Engineer: The target is a peptidase C1A papain C-terminal domain-containing protein from rosids, possibly a single domain of it.

Target sequence: SNTQSSDYLAATISGYETIPSNDEEALLKAVSQQPVSTVIDGSGYVFKYYSGGVFDGECGTEMSHAVAIVGYGINEEGTKYWLVKNSWGESWGENGYMRIKRDVDAPEGMCGLARLAFYPLA

Starting binder sequence: MKIIKKYKKEIKKIVKEAKKKDPNITLLELEMEALAFLMVELKEEGEDTEKEFKKYAKDLSKYVKELLKELQ

Backbone model:
Amino acid sequence: SNTQSSDYLAATISGYETIPSNDEEALLKAVSQQPVSTVIDGSGYVFKYYSGGVFDGECGTEMSHAVAIVGYGINEEGTKYWLVKNSWGESWGENGYMRIKRDVDAPEGMCGLARLAFYPLA
Amino acid sequence: MKIIKKYKKEIKKIVKEAKKKDPNITLLELEMEALAFLMVELKEEGEDTEKEFKKYAKDLSKYVKELLKELQ
């Protein structure tokens, strides 16, 4: 019920800022303040048939598919995740969203999501 | 504008496909998808992507808005 954010959603974009590469901590701080665009390895079978749960399966780190990180959380089992909005409609994944494991050992993140991230400036 | 002109067809395809798959997609989401594509292309070409994005971000936003009007 934040009424000031509706004017902001219609606003003209004046620029973009990038987030330090390979730094999920910096990414977390940015996502806590606004949606963040990123590029993941969305090639291949795993993304095409993702249907639910916190994804922690096999993917590469090629920069082949743009998605939006719109949140983060921890599921009932204590697994940290990023909440990602895909552009493949509501029938894909969890009503158009995907949860991807967060704070993994690889600095580039699950599916390379921490390599190239940025957000718009109003 | 040079980079936008170079990838005009690809940006148009990205916007059309995203809109088709998610009719409720926002202007911001479309701009972010198009910008992400350009960031990848510039990075693979070895350019300073941060400096180039800031240089072209306003022009890209204008182009995506114009493209959406054409698709109505």
């Amino acid at each position: 019920s934040n009424t000031q954010s509706s004017d902001y959603l219609a606003a003209t974009i004046s620029g973009y800022e990038t987030i330090p590469s390979n730094d999920e901590e910096a990414l977390l701080k940015a996502v806590s303040q606004q949606p963040v665009s990123t590029v993941i390895d969305g090639s291949g079978y795993v993304f095409k048939y993702y249907s639910g749960g916190v994804f922690d399966g096999e993917c590469g780190t090629e920069m082949s598919h743009a998605v939006a990180i719109v949140g983060y959380g921890i599921n009932e089992e204590g697994t940290k995740y990023w909440l990602v909005k895909n552009s493949w409609g509501e029938s894909w994944g969890e009503n158009g969203y995907m949860r991807i494991k967060r704070d993994v050992d690889a600095p580039e993140g699950m599916c390379g999501l921490a390599r190239l991230a940025f957000y718009p400036l109003a | 504008m040079k980079i936008i002109k170079k990838y005009k067809k690809e940006i148009k395809k990205i916007v059309k496909e995203a809109k088709k798959k998610d009719p409720n997609i926002t202007l911001l989401e479309l701009e972010m998808e198009a910008l992400a594509f350009l960031m990848v292309e510039l990075k693979e070409e070895g350019e300073d992507t941060e400096k180039e994005f800031k240089k072209y971000a306003k022009d890209l936003s204008k182009y995506v808005k114009e493209l959406l009007k054409e698709l109505q």

Analyst: All structures and binding effects discussed here are computed, and none are measured.

Engineer: The first mutant carries L35F, A36P and K54E. Binder Leu35 rests against target Tyr16 and Phe118, Ala36 against Phe118, and Lys54 forms a salt bridge with target Glu17. Which way does affinity shift?

Analyst: Downward; affinity likely drops. No reliable bound arrangement emerges. Proline may disrupt the second helix, Glu54 may repel Glu17, and phenylalanine may crowd the aromatic rings, but these effects cannot be separated.

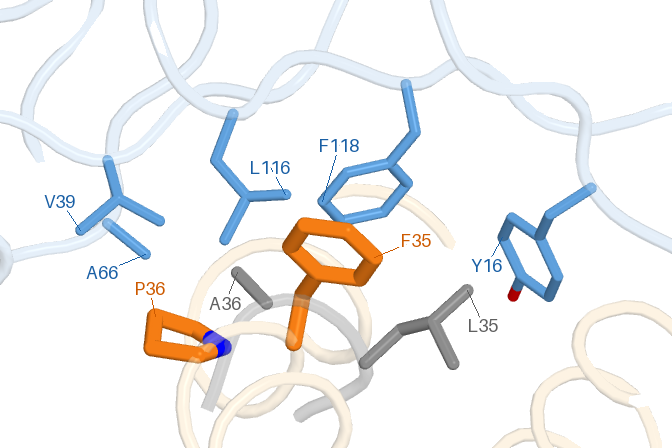
L35F and A36P are overlaid on the incumbent's pose near target Tyr16 and Phe118, with old side chains gray, new ones orange and target residues blue. The close-ups each come from a single predicted structure, whose polar contacts are dashed; the discussion ignores those that don't recur across predictions.

Engineer: Next come A18N, K21Y and L35R. Binder Ala18 grazes target Ser87, Lys21 lies against target Trp88, and Leu35 meets the same aromatic pair. How well does this mutant bind?

Analyst: Probably less well than the incumbent, still the starting design. Its placement is uncertain too. Putting charged arginine against a hydrophobic patch is a plausible cost, though either companion substitution could contribute.

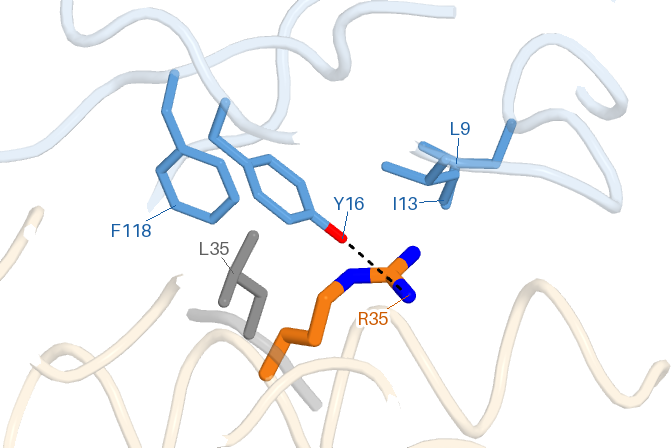
L35R is shown with target Ile13, Tyr16 and Phe118.

Engineer: Binder Glu31 contacts target Ile13, and Glu50 sits near the like charge of target Glu17. What do E31R and E50Q do?

Analyst: They leave predicted binding about as it is, so neither is kept. Arg31 retains Ile13 and hydrogen-bonds to the backbone of target Ala11, while Gln50 brushes target Tyr16. An added hydrogen bond and a removed repulsion bring no clear gain, perhaps because water competes at these sites.

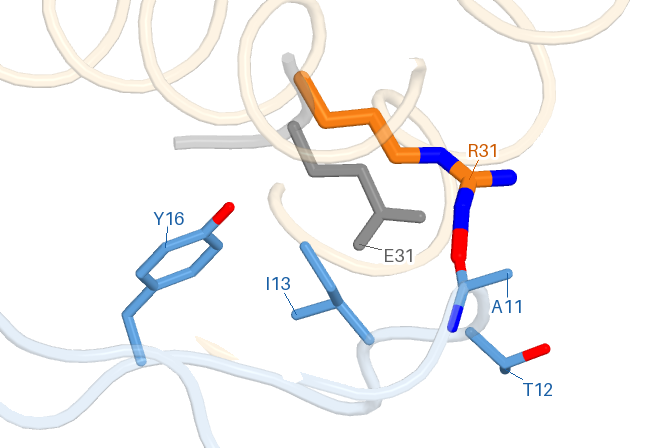
E31R is shown with target Ala11 and Ile13.

Engineer: Binder Met39 nestles against target Leu116 and Phe118, and Lys65 hydrogen-bonds to target Thr12. Is binding preserved, improved or reduced after M39W and K65T?

Analyst: Reduced, in the prediction, with no dependable pose. Rigid tryptophan may fit poorly where flexible methionine sits, and threonine may be too short to reach Thr12.

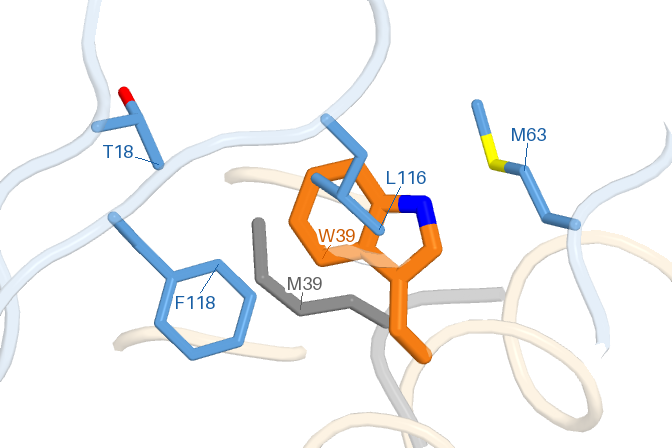
M39W is shown with target Leu116 and Phe118.

Engineer: Binder Leu28 touches target Ile13 and Pro120, and Glu31 also touches Ile13. True or false: relative to the incumbent, L28E with E31Q would favor binding.

Analyst: False; predicted binding is essentially unaffected, and the incumbent stays. Glu28 only skims target Ala10, and Gln31 skims Ala10, Ala11 and Ile13. Giving up the leucine's contacts at little apparent cost suggests that this edge tolerates polar residues.

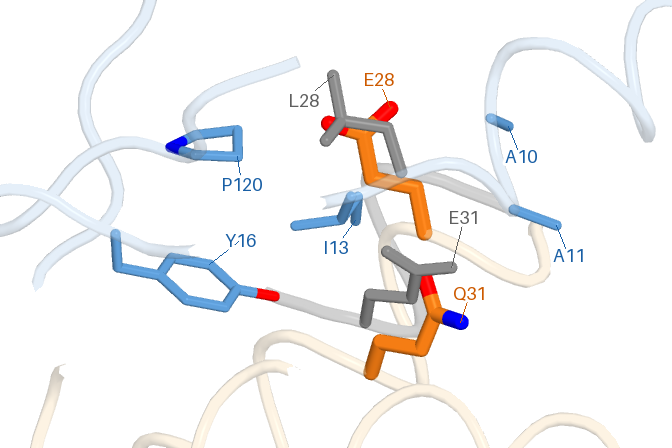
L28E and E31Q are shown with target Ala10, Ala11, Ile13 and Pro120.

Engineer: Now take D22N and F53L. Asp22, in a binder loop, forms a salt bridge with target Lys85. Phe53, in the third helix, has no consistent target contact. Where does affinity go?

Analyst: Sharply upward in the prediction, and this mutant becomes the incumbent. Asn22 hydrogen-bonds to the backbone of target Ser87 and lies against Ser87 and Trp88, while Leu53 reaches target Tyr16. Binder Ile25 and Glu29 also gain contact with Ser87, and Glu33 bonds to target His65, although Glu31 loses target Ile13 and Val40 loses target Val39.

Asparagine can donate a side-chain hydrogen bond, which aspartate normally cannot, and the smaller leucine may let the helices settle closer. The credit belongs to the pair.

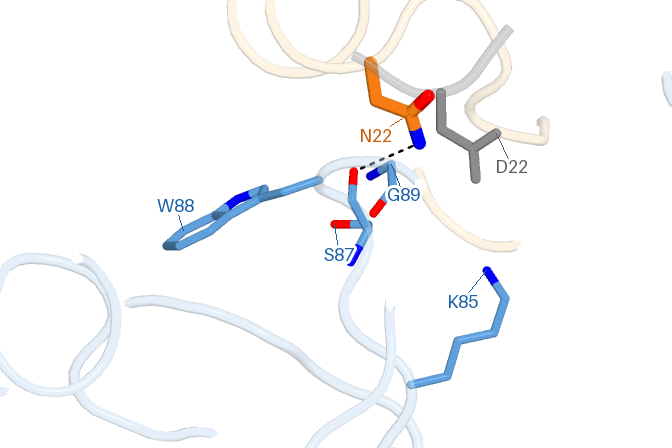
D22N is shown with target Lys85, Ser87 and Trp88.

Engineer: In that incumbent, Val40 touches target Met63, Glu50 hydrogen-bonds to target Thr18 and, through backbone, Tyr16, and Lys65 grazes target Leu9 and Thr12. How well does it bind after V40M, E50H and K65R?

Analyst: Probably less well than before. Met40 spreads over target Val39, Met63 and Ser64, His50 bonds to Tyr16 and touches Thr18, and Arg65 bonds to Thr12. However, binder Glu33 trades target His65 for Ser87, and Glu29 loses Ser87. The local gains may come at the price of a better fit elsewhere.

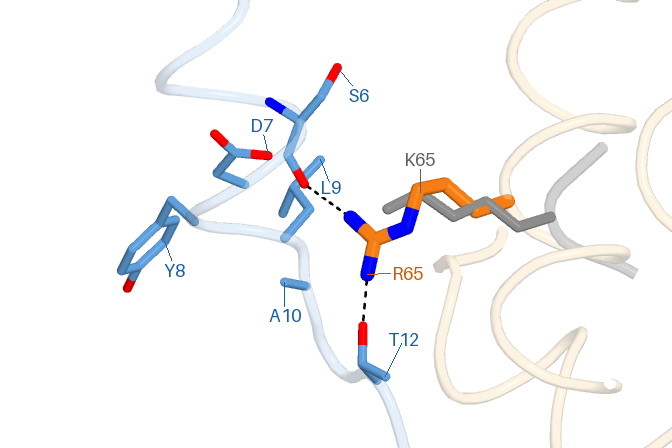
K65R is shown with target Leu9 and Thr12.

Engineer: Binder Leu28 now rests on target Pro120, while Leu42 and Glu52 make no lasting target contact. Briefly, how do L28H, L42A and E52Q change binding?

Analyst: They boost predicted binding, and all three join the incumbent. His28 still rests on Pro120, and Ala42 and Gln52 remain off the target. Binder Glu50 loses its bond to target Thr18, and Ser61 loses target Thr12. A histidine ring can stack against proline, but the contacts do not explain the gain.

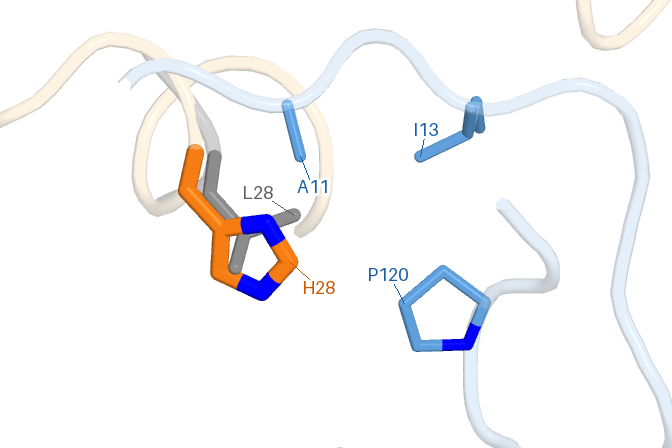
L28H is shown with target Ile13 and Pro120.

Engineer: Binder Lys21 leans on target Trp88, and Met32 spans target Ile13, Ser37 and Pro120. Do K21V and M32T preserve, improve or reduce binding?

Analyst: They are expected to reduce it. Val21 keeps Trp88, but Thr32 meets only target Phe118, and binder Ala57 loses target Gly15. Short, polar threonine probably cannot fill methionine's space, though the valine may share the blame.

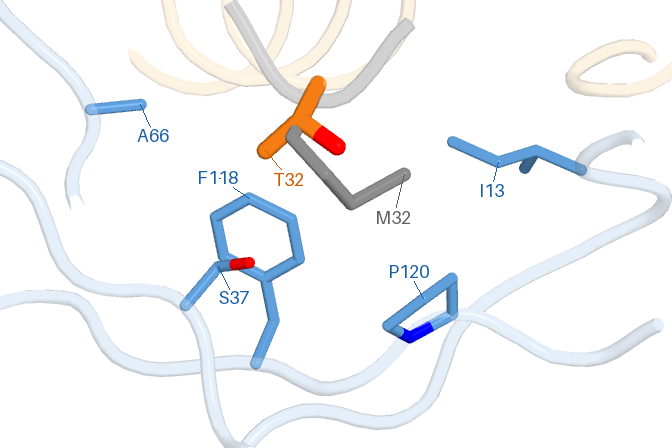
M32T is shown with target Ile13, Ser37, Phe118 and Pro120.

Engineer: Consider K21M, M39I and K62E. Binder Lys21 contacts target Trp88, Met39 contacts target Tyr16, Leu116 and Phe118, and Lys62 has no regular partner on the target. True or false: this mutant favors binding.

Analyst: False; computed binding hardly moves, and nothing carries forward. Met21 and Ile39 keep those partners, and Glu62 stays clear. Binder Lys43 gains Leu116, while His28 loses target Pro120, Lys54 loses its bond to the Tyr16 backbone, and Ala57 loses Tyr16. Aliphatic chains seem able to stand in for one another at 21 and 39.

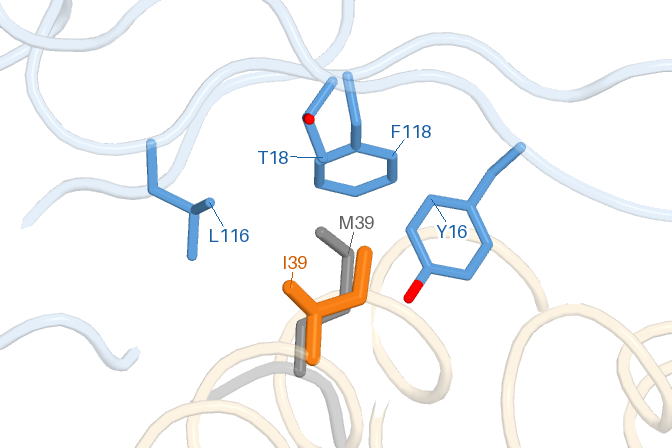
M39I is shown with target Tyr16, Leu116 and Phe118.

Engineer: Binder His28 sits on target Pro120, Glu50 brushes target Tyr16, and Ser61 touches target Ile13 and hydrogen-bonds to its backbone. In which direction do H28V, E50D and S61M move affinity?

Analyst: Downward; affinity likely drops a long way. Val28 shifts to Ile13 and Asp50 bonds to Tyr16. Met61 still touches Ile13 but has no hydroxyl to bond with its backbone. Binder Met32 also loses Ile13, and Lys54 loses its Tyr16 backbone bond. Bulk at 61 may push the third helix off this target strand.

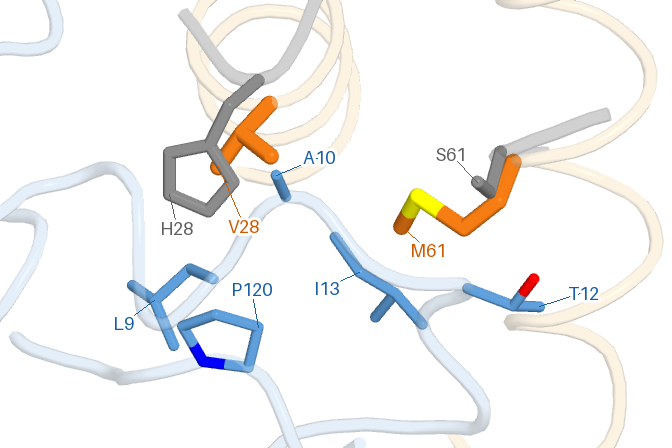
H28V and S61M are shown with target Ile13 and Pro120.

Engineer: Binder Ile25 lies against target Ser87, Val40 against target Met63, and Lys58 just reaches target Ile13 and Ser14. After I25Q, V40E and K58L, how well does it bind?

Analyst: Probably far less well, and the complex has no trustworthy arrangement. Two hydrophobic contact residues turn polar at once. A charge beside Met63 could be especially costly, but no substitution is isolated.

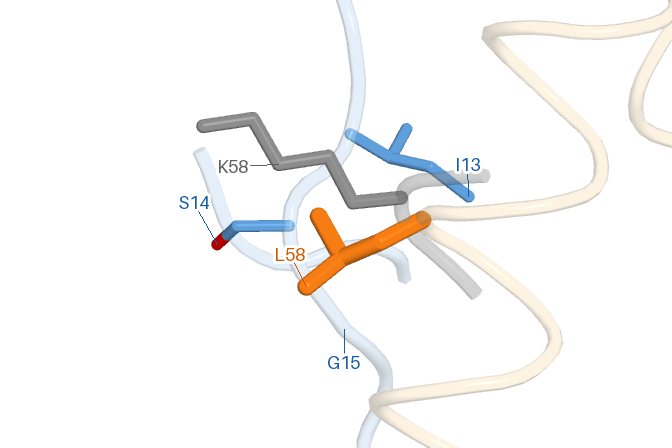
K58L is overlaid on the incumbent's pose near target Ile13, Ser14 and Gly15.

Engineer: Binder Lys21 meets target Trp88, Ile25 meets target Ser87, and Met39 meets target Tyr16, Leu116 and Phe118. What do K21I, I25Y and M39W do to binding?

Analyst: They erode it severely, by prediction. Ile21 keeps Trp88, and Tyr25 hydrogen-bonds to Ser87 and Trp88. Trp39 touches target Thr18 and Leu116 but leaves both aromatic rings. Contacts shift elsewhere too, with binder Asn22 losing Ser87, His28 losing target Pro120, and Met32 exchanging target Ile13 for Tyr16. Both mutants containing Trp39 fare poorly, which suggests it is too bulky, though it never appears alone.

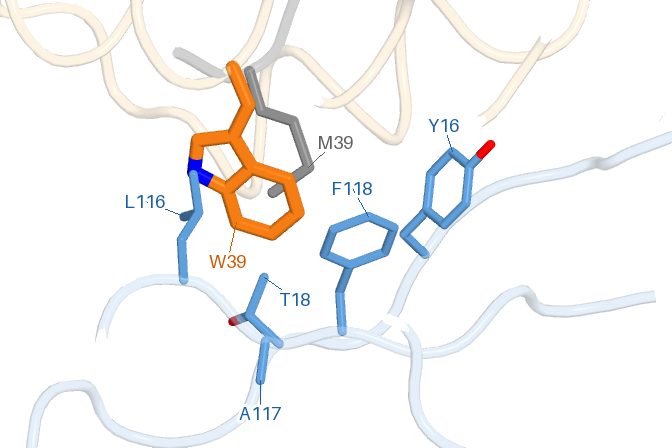
M39W is shown with target Tyr16, Thr18, Leu116 and Phe118.

Engineer: Take just K21M and M39I, again replacing the residues against target Trp88 and the Tyr16, Leu116 and Phe118 patch. Is binding preserved, improved or reduced?

Analyst: Preserved, as modelled, so the incumbent stands. Both keep their partners. Binder Lys43 gains Leu116 and Ser61 gains target Thr12, while the Tyr16 backbone bond from Lys54 and the Tyr16 contact from Ala57 disappear. The matching outcome with and without K62E suggests that the charge at 62 matters little.

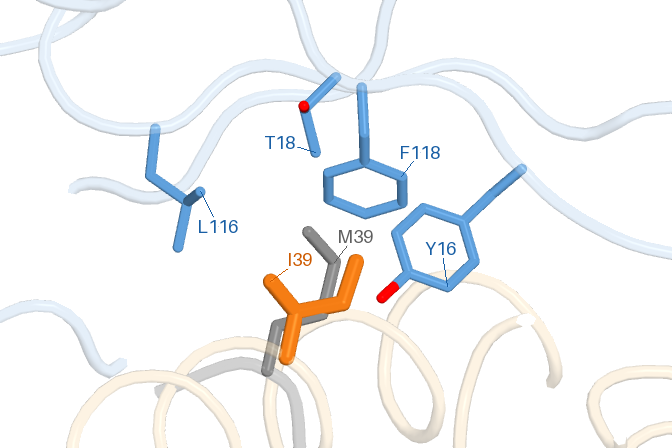
M39I is shown with target Tyr16, Thr18, Leu116 and Phe118.

Engineer: Binder Glu33 hydrogen-bonds to target His65 and the Ala66 backbone, Ala36 touches target Phe118, and Leu53 touches target Tyr16. True or false: E33R, A36G and L53T would favor binding.

Analyst: False; they are predicted to disfavor it strongly. Arg33 stays against His65 and Ala66 but bonds to target Ser87 instead. Gly36 only grazes target Val39 and Phe118. Thr53 bonds to Tyr16, yet binder Ala57 loses that residue, and Lys54 loses both its Tyr16 backbone bond and its salt bridge to target Glu17. Arginine cannot replace glutamate as a hydrogen-bond acceptor, and glycine may loosen the helix.

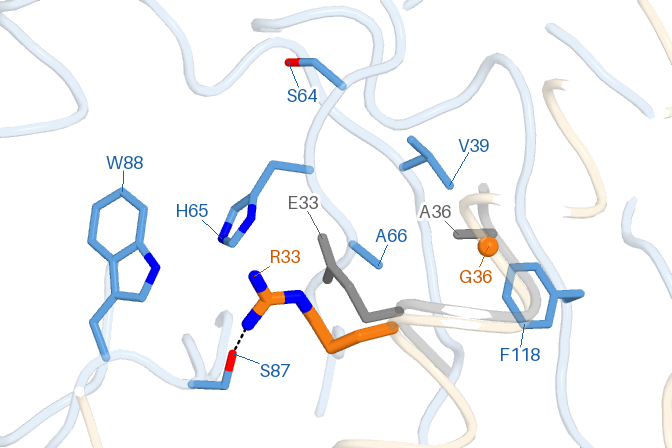
E33R and A36G are shown with target His65, Ala66, Ser87 and Phe118.

Engineer: With binder Lys21 on target Trp88, Ile25 on target Ser87, and Glu33 bonded to target His65 and Ala66, which way do K21Q, I25P and E33D shift affinity?

Analyst: Steeply downward, the prediction says. Gln21 keeps Trp88, Pro25 makes no stable contact, and Asp33 holds only the Ala66 backbone. Binder Ala36 gains target Val39, but Lys54 loses its bonds to target Tyr16 and Glu17. Aspartate keeps the charge yet is probably too short to engage His65 as well, and proline may reshape the loop.

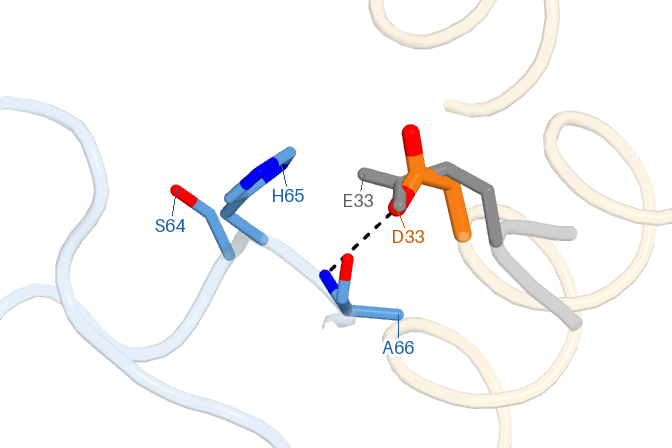
E33D is shown with target Ser64, His65 and Ala66.

Engineer: Binder Glu29 forms a salt bridge with target Lys85 and touches Ser87, Glu33 bonds to target His65 and Ala66, and Leu35 contacts target Tyr16 and Phe118. How well does it bind with E29K, E33Q and L35I?

Analyst: Probably much less well than before. Lys29 keeps Ser87 but faces the like charge of Lys85. Gln33 retains Ala66 without His65, and Ile35 keeps both aromatic partners. Binder Val40 gains target Val39, while Asn22 loses Ser87, Met32 loses target Ile13, and Met39 loses Tyr16. Removing both acidic side chains seems the likeliest cause.

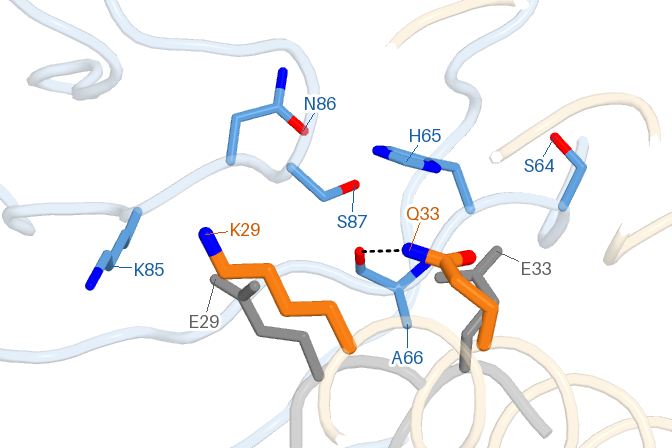
E33Q and E29K are shown with target His65, Ala66, Lys85 and Ser87.

Engineer: Which design is best overall?

Analyst: The incumbent, which carries D22N, L28H, L42A, E52Q and F53L. Its predicted binding is far better than the starting design's, and its interface is modelled with confidence.

Final binder sequence: MKIIKKYKKEIKKIVKEAKKKNPNITLHELEMEALAFLMVEAKEEGEDTEKQLKKYAKDLSKYVKELLKELQ

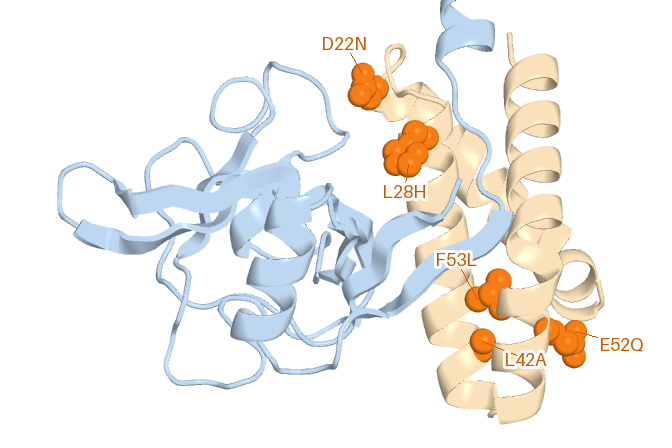
The whole final complex shows the target in pale blue and the binder in pale orange, with side chains that differ from the start as orange spheres.

Engineer: What does this target want from a binder?

Analyst: The predictions favor a hydrophobic face of modest side chains on the second helix. Binder Met32 covers target Ile13, Ser37 and Pro120; Leu35, Ala36 and Met39 cover the Tyr16, Leu116 and Phe118 patch; and Val40 meets Met63. Isoleucine is tolerated at 39, and His28 fits beside Pro120 at the edge.

They also favor binder Glu29 opposite target Lys85, and Glu33 reaching target His65 and the Ala66 backbone. Binder Asn22 and Ile25 suit the target's Ser87 and Trp88 loop, with lysine or methionine at 21. Along the third helix, Leu53 and small Ala57 rest on target Tyr16, Lys54 pairs with target Glu17, and Ser61 bonds to the target's Ile13 backbone.

Since substitutions come in groups, individual warnings remain inferences. The predictions argue against charges on the hydrophobic face, proline or glycine at 36, tryptophan at 39, a short polar residue at 32, bulk at 61, charge reversal at 29 or 54, and replacing Glu33. A new contact is not expected to help if it displaces these existing ones.